# A nanobody against a RelE/ParE family toxin

The site on this type II toxin-antitoxin RelE/ParE family toxin from Paratractidigestivibacter sp. poses a mixed chemical problem. Acidic side chains and a histidine share a helix with leucines, beside a loop of aromatic and methionine residues. A binder has to cover the nonpolar surface without leaving buried charges unpaired.

Target: MAFNVEVSNEFQANYIEASDYLVRCNESGKAVANLAADVEGLMHLLAEFPRMYPVREEESRKAGIELRATAAGRYILCYHVGEWTVHLYALRHQLPDPGAADWAALAGE

Starting nanobody: EVQLVESGGGLVQAGESLRLSCAASGSISDFSYAGWYRQPPGKQREGVAAITSAGTLWYAESVKGRFAISKANAKNTVYLQMNSLRPEDTAVYYCKVGVGDDQYWGQGTQVTVSS

Predicted structure:
């Protein structure tokens, strides 16, 4: 049974910001295309398997809502599963474990 | 327009390995995702593993560490490597791909694992 997938205003803003950043920092456009391909693929998969990725305990506690997340390249896609709908909650830069050096390089915008 | 043909199934003993192949008639570089699903005897079809076109992976908890999905764009083929097989892995395995809003299924290949 397929769920609906809804994009929150915050996710949409995160996605636009990430895409704009990648266009400015990646002359080939390949990084933007890869992000788009990952998001598109994940939207289809989450419609079928909304609980396929584990709950992120700490992020859920901070947000006050049950969040699940997965990597999409250098980004983390966070989402919430409602009764019949997957809500794309946020798309954020992935921090490497345990350092933040890669985030500083991406933030050099 | 995309046709998928699975192969590599068969009868094996518990603990052995199989590799399933899913040959596509179209270019798999155009997939938004590809996945393997299975239908055990008398049960509903369930997801096993998936890969997005950019390489993001997912595995069902029951197969993590034992199964590996991959793709070879040059061969238009998606693979499922199944190691350490168990009798509960017995099922018809199906390949599925998404291209835009369209979805395509293979016809399935039987995997039977005996103890």
């Amino acid at each position: 049974m397929a769920f609906n997938v809804e994009v929150s205003n915050e996710f949409q803003a995160n996605y636009i910001e990430a895409s704009d950043y990648l266009v400015r920092c990646n002359e080939s456009g390949k990084a933007v295309a890869n992000l788009a391909a990952d998001v598109e693929g994940l939207m289809h998969l989450l419609a079928e398997f909304p609980r396929m990725y584990p709950v992120r305990e700490e992020e859920s506690r901070k947000a006050g809502i049950e969040l699940r997340a997965t990597a999409a390249g250098r980004y983390i896609l966070c989402y919430h599963v409602g009764e019949w709908t997957v809500h794309l909650y946020a798309l954020r830069h992935q921090l490497p474990d345990p350092g933040a050096a890669d985030w500083a390089a991406l933030a050099g915008e | 327009e995309v046709q998928l043909v699975e192969s590599g199934g068969g009868l094996v003993q518990a603990g052995e390995s199989l590799r399933l192949s899913c040959a596509a008639s179209g270019s798999i570089s155009d997939f938004s995702y590809a996945g393997w699903y299975r239908q055990p005897p008398g049960k509903q079809r369930e997801g096993v593993a998936a890969i997005t076109s950019a390489g993001t992976l997912w595995y069902a908890e029951s197969v993590k560490g034992r199964f590996a999905i991959s793709k070879a764009n040059a061969k238009n083929t998606v693979y499922l490597q199944m190691n350490s097989l168990r009798p509960e892995d017995t099922a018809v395995y199906y390949c599925k791909v998404g291209v835009g809003d369209d979805q395509y299924w293979g016809q399935g290949t039987q995997v039977t694992v005996s103890s």

All structures and binding effects here are model predictions, and experiments might show something different. Numbering is sequential along each chain, without an antibody scheme.

Initially, the nanobody's CDR1 lies against target E40, G41, H44 and L45, while CDR2 hydrogen-bonds to target D38, M52 and Y53. Binder Y37 and K96 engage target E48. Each variant is built on and compared with the incumbent, the best design so far. Mutations always refer to the binder.

## S32E, Y33S, S53Y

S32E and Y33S in CDR1, with S53Y in CDR2, rank worse. Binder S32 originally rests on target E40, Y33 covers target G41, H44 and L45, and S53 grazes target A37. The variant has no reliable pose, but placing like charges together and removing an aromatic cover are plausible costs.

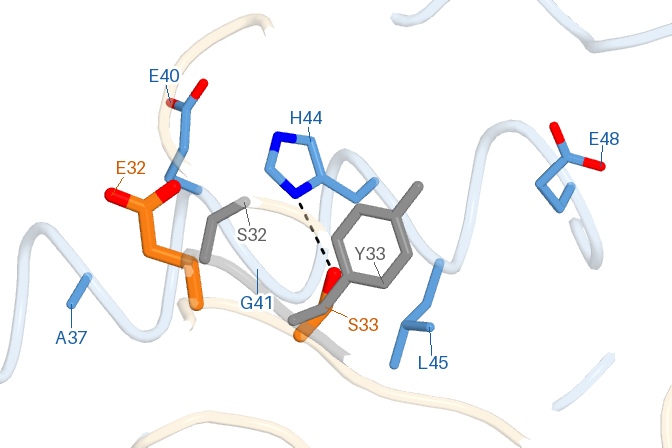
Y33S and S32E near target E40, H44 and L45, with old side chains gray, new ones orange and target residues blue. These views use one predicted model apiece and draw its polar contacts as dashes; the description keeps to bonds found in a majority of the models.

## S32K, S53T, L57V

The calculation disfavors S32K combined with CDR2's S53T and L57V. Lysine could in principle pair with target E40, and valine retains the backbone through which L57 bonds to target Y53. No dependable placement emerges, however, so the cause is unresolved.

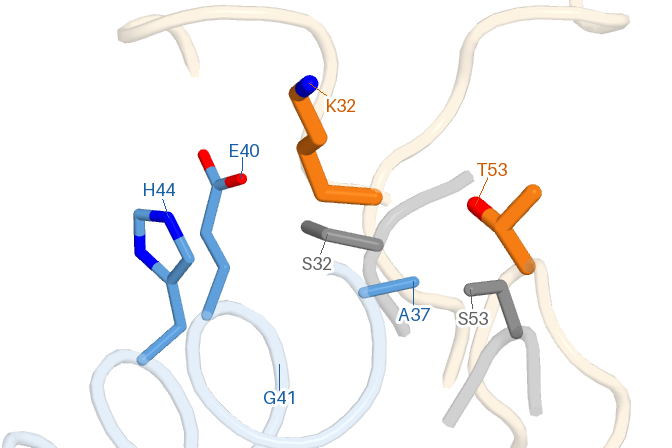
S32K and S53T beside target A37 and E40.

## S32N, Y33D, A54G

Predicted affinity is lower with S32N, Y33D and CDR2's A54G. The binding geometry becomes uncertain. Aspartate replaces the ring over target L45, probably a poor match for a leucine, while glycine removes the methyl that touches target N34 and D38.

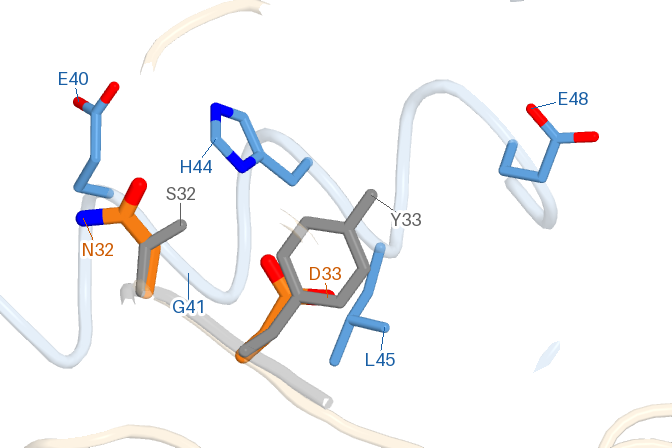
Y33D and S32N with target E40, H44 and L45.

## T56K, W58G, G100R

T56K and W58G in CDR2, with G100R in CDR3, rank better. Position 56 gives up its hydrogen bond to target D38, and the lysine instead lies along target Y53 and A71 and bonds to T70. Its long hydrocarbon stem and polar tip appear to suit both jobs.

W58's packing on target M52 and Y53 and its bond to the M52 backbone disappear, leaving only light contact from glycine. Position 100 switches its backbone hydrogen bond from target H44 to E40. Elsewhere, binder T52 gains target L45 and binder K64 reaches target M52, while binder Y37 trades its E48 hydrogen bond and F49 contact for packing on E48. All three mutations are kept, their separate contributions unknown.

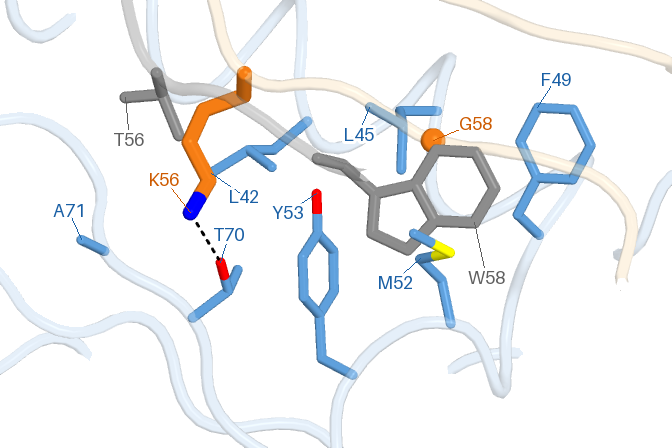
T56K and W58G among target M52, Y53, T70 and A71.

## S32N, Y59S, K96R

S32N, CDR2's Y59S and CDR3's K96R together are inferior by the score. Yet N32 turns a packing contact with target E40 into a hydrogen bond, and R96 forms a salt bridge to target E48 where the incumbent's lysine has no stable partner. Position 59 still only brushes target F49 and M52. These contacts do not explain the decline.

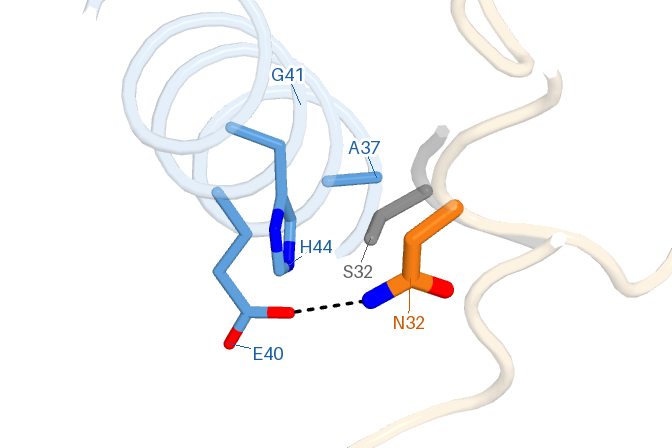
S32N beside target A37, E40, G41 and H44.

## A50F, T52H, L57I

The CDR2 combination A50F, T52H and L57I ranks far worse. In the incumbent, A50 skims target F49, T52 sits against target G41 and L45, and L57's backbone bonds to target Y53. Two new rings may crowd this close approach, though the variant lacks a trustworthy pose to confirm it.

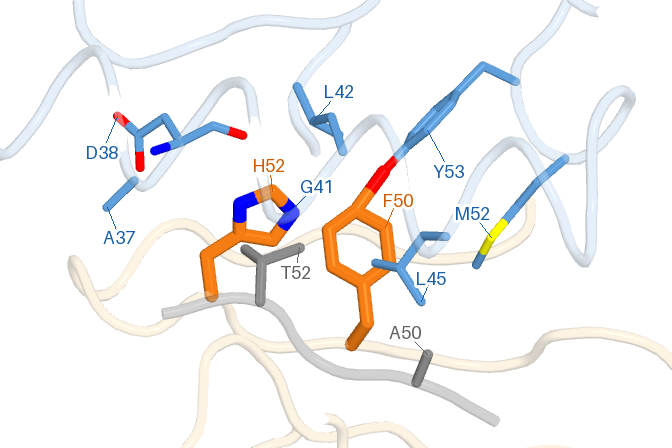
T52H and A50F near target G41, L45 and M52.

## S32V, Y33F, A54G

Predicted affinity is higher with S32V, Y33F and A54G. Valine keeps serine's contact with target E40 and adds A37. Phenylalanine covers target H44 and L45 as tyrosine did, suggesting that the hydroxyl is dispensable. Position 54 remains marginal to target D38. A more nonpolar CDR1 plausibly fits the helix better, and all three mutations carry forward.

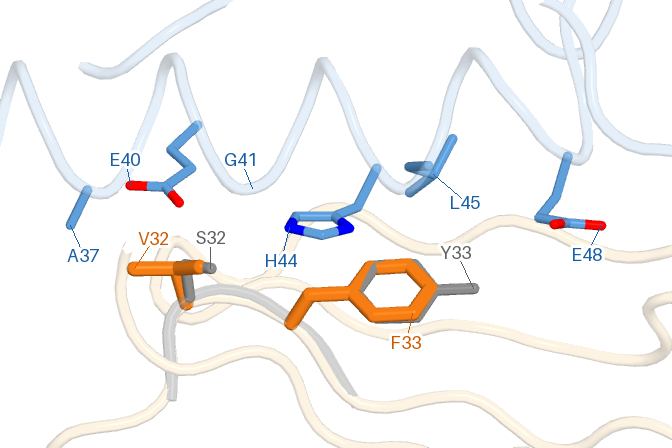
S32V and Y33F against target A37, E40, H44 and L45.

## G58D, Y59F

G58D with Y59F in CDR2 is strongly disfavored by the calculation. Both positions previously lie at the edge of target F49 and M52, with G58 also near L45. The variant finds no convincing placement. A carboxylate beside these nonpolar residues seems a likelier problem than the lost hydroxyl.

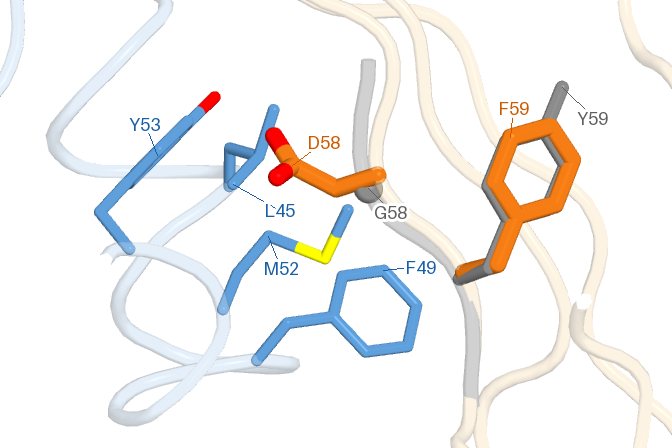
G58D and Y59F overlaid on the incumbent's pose, near target L45, F49 and M52.

## T52K, L57I, Y59R

With T52K, L57I and Y59R, predicted affinity is much lower. The model cannot settle on a complex. Long cationic chains replace the threonine at target G41 and L45 and the tyrosine bordering target F49 and M52, where neither has an obvious acidic partner.

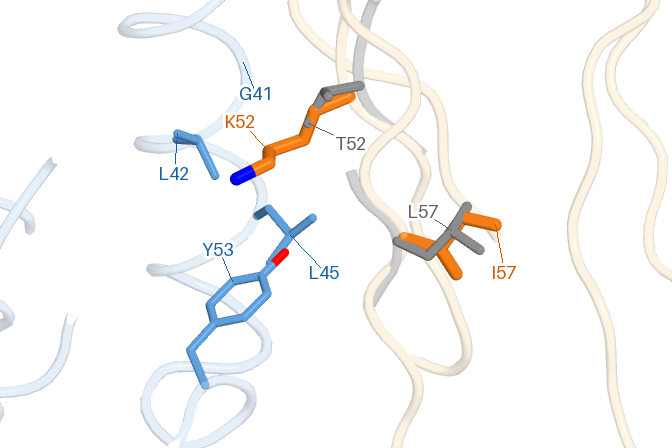
T52K and L57I overlaid on the incumbent's pose, near target G41, L45 and Y53.

## S53E, Y59T, K96L

S53E, Y59T and K96L rank far worse. All three original residues make only glancing contact: S53 with target A37 and D38, Y59 with target F49 and M52, and K96 with target H44. Adding an acid and removing a base may be unfavorable against this acidic helix, but the pose is too uncertain to tell.

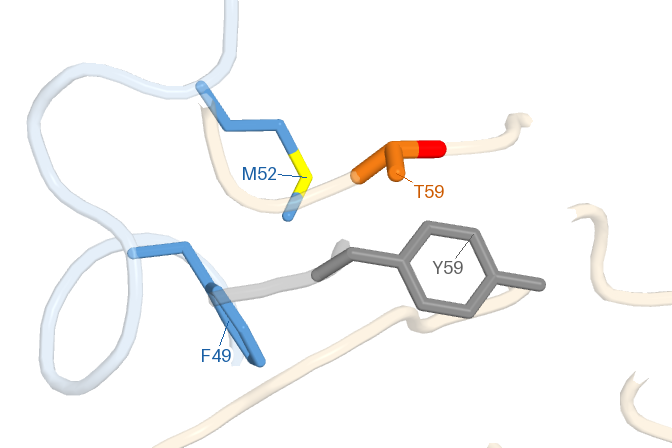
Y59T beside target F49 and M52.

## T52Q, K56T, Y59F

The calculation disfavors T52Q, K56T and Y59F. The nanobody shifts, with Q52 leaving target G41 and L45 to touch L42 and hydrogen-bond to Y53. Threonine at 56 loses lysine's packing on target L42 and Y53 and its bond to T70, while position 59 stays peripheral.

Binder K96 gains a salt bridge to target E48, and binder Q103 a bond to target H44, but binder V32 loses target E40 and binder Y37 loses its packing on E48. The new polar links apparently do not repay the lost fit.

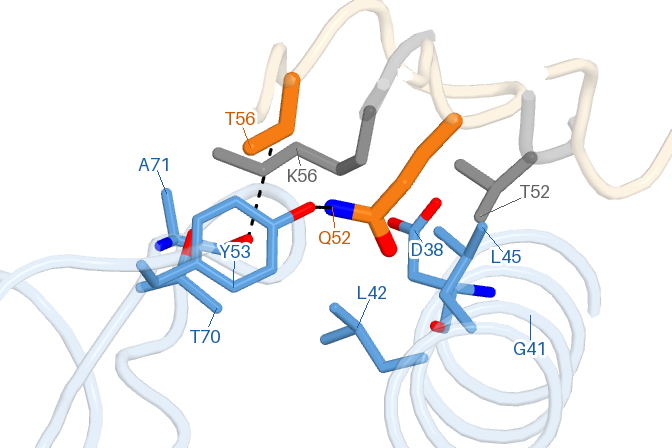
T52Q and K56T with target G41, L42, L45, Y53 and T70.

## G98A, D101I

G98A and D101I in CDR3 are superior by the score. Alanine's methyl meets target H44, where glycine had no lasting contact. Isoleucine has no steady partner, but it removes an aspartate close to target E40, and binder R100 now forms a salt bridge with that glutamate. Added packing and relief of repulsion may both help. The pair joins the incumbent.

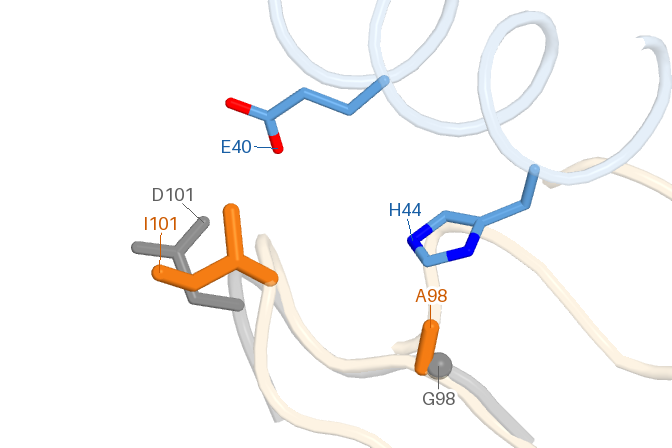
G98A and D101I near target E40 and H44.

## I28V, L57I, V99T

I28V in CDR1, L57I in CDR2 and V99T in CDR3 rank better. Positions 28 and 99 have no consistent target contact before or after. Position 57 loses its backbone bond to target Y53 and just grazes M52. Binder A50, K56 and Q103 also lose packing on target F49, Y53 and H44, respectively. The contacts leave this gain unexplained, and all three mutations are retained.

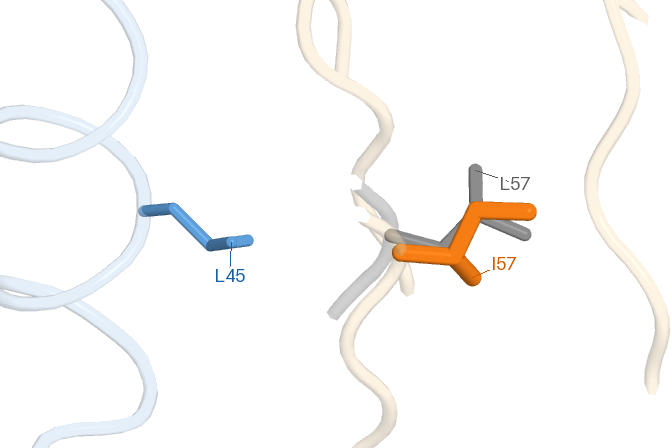
L57I with target L45.

## F33I, Y59T, R100S

Predicted affinity is far lower for F33I, Y59T and R100S. Isoleucine still touches target H44 and L45, and position 59 remains marginal. Serine hydrogen-bonds to target E40, whereas arginine in this incumbent only skims target A36. However, binder V32 loses target G41 and binder A98 loses target H44. The flat ring may support neighboring contacts better than a branched chain does, though its role is not isolated.

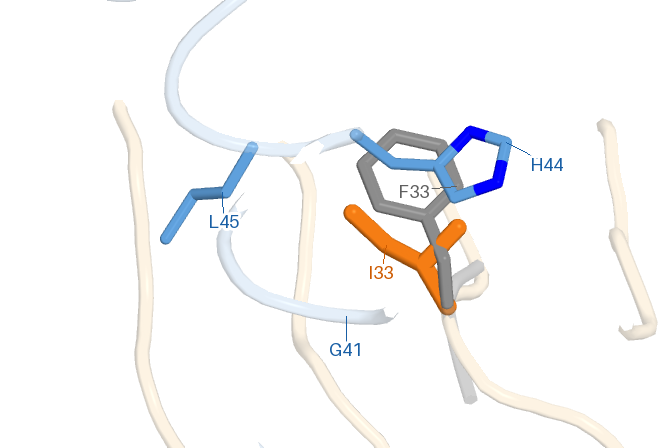
F33I against target G41, H44 and L45.

## F33R, G58V, R100W

F33R, G58V and R100W are markedly inferior by the score. No credible pose remains. The mutations put charge into the contact with target H44 and L45, add bulk beside target F49 and M52, and replace a cation near the acidic helix with a large ring. Any could contribute.

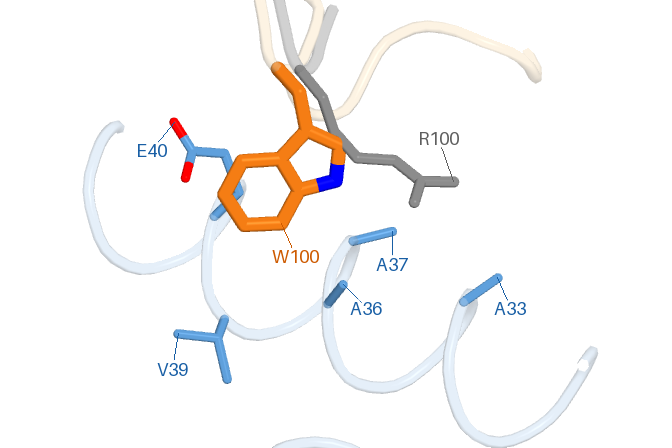
R100W overlaid on the incumbent's pose, near target A36, A37 and E40.

## T52M, K56W, R100I

T52M, K56W and R100I rank far worse. The incumbent's T52 fits against target G41 and L45, K56 touches target L42 and A71 and bonds to T70, and R100 borders target A36. The variant's placement is unreliable. Extra bulk in CDR2 and the loss of two positive charges are possible causes.

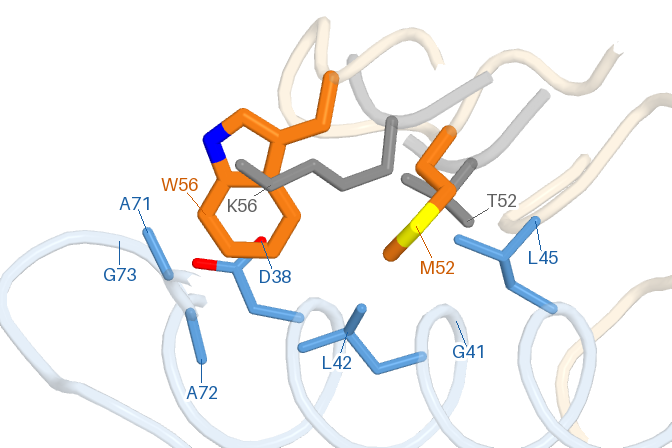
K56W and T52M among target G41, L42, L45 and A71.

## What the target wants

The best design is the incumbent formed by adding I28V, L57I and V99T. It ranks far better than the start, and its interface is predicted with confidence.

Final nanobody: EVQLVESGGGLVQAGESLRLSCAASGSVSDFVFAGWYRQPPGKQREGVAAITSGGKIGYAESVKGRFAISKANAKNTVYLQMNSLRPEDTAVYYCKVATRIDQYWGQGTQVTVSS

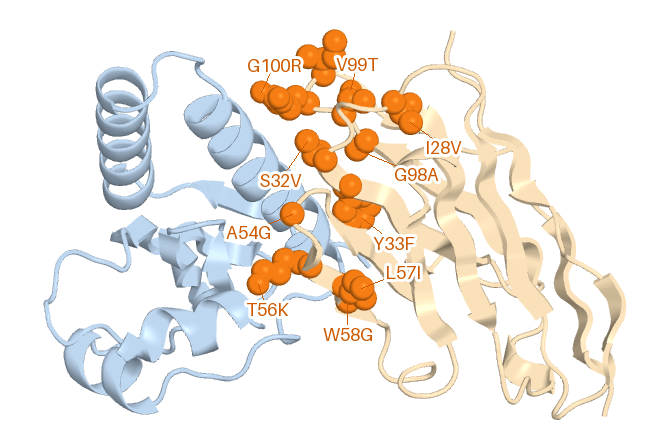
The final complex, with the target pale blue, the binder pale orange and side chains that differ from the start as orange spheres.

The predictions favor compact, largely nonpolar coverage of the helix: valine at binder 32 against target A37, E40 and G41, an aromatic ring at 33 over target H44 and L45, and alanine at 98 against H44. A small threonine at binder 52 fits target G41 and L45. Polar anchoring comes from framework Y37 at target E48 and from binder K56, whose long chain crosses target L42 and A71 and bonds to T70.

The calculation disfavors combinations that remove the ring at binder 33, enlarge 52, or replace Y59, G58, K56 or R100 in the designs carrying them. Acidic residues near target E40 also look best avoided, and an extra hydrogen bond or salt bridge does not ensure higher predicted affinity. Since every variant combines mutations, these preferences are inferences about individual positions.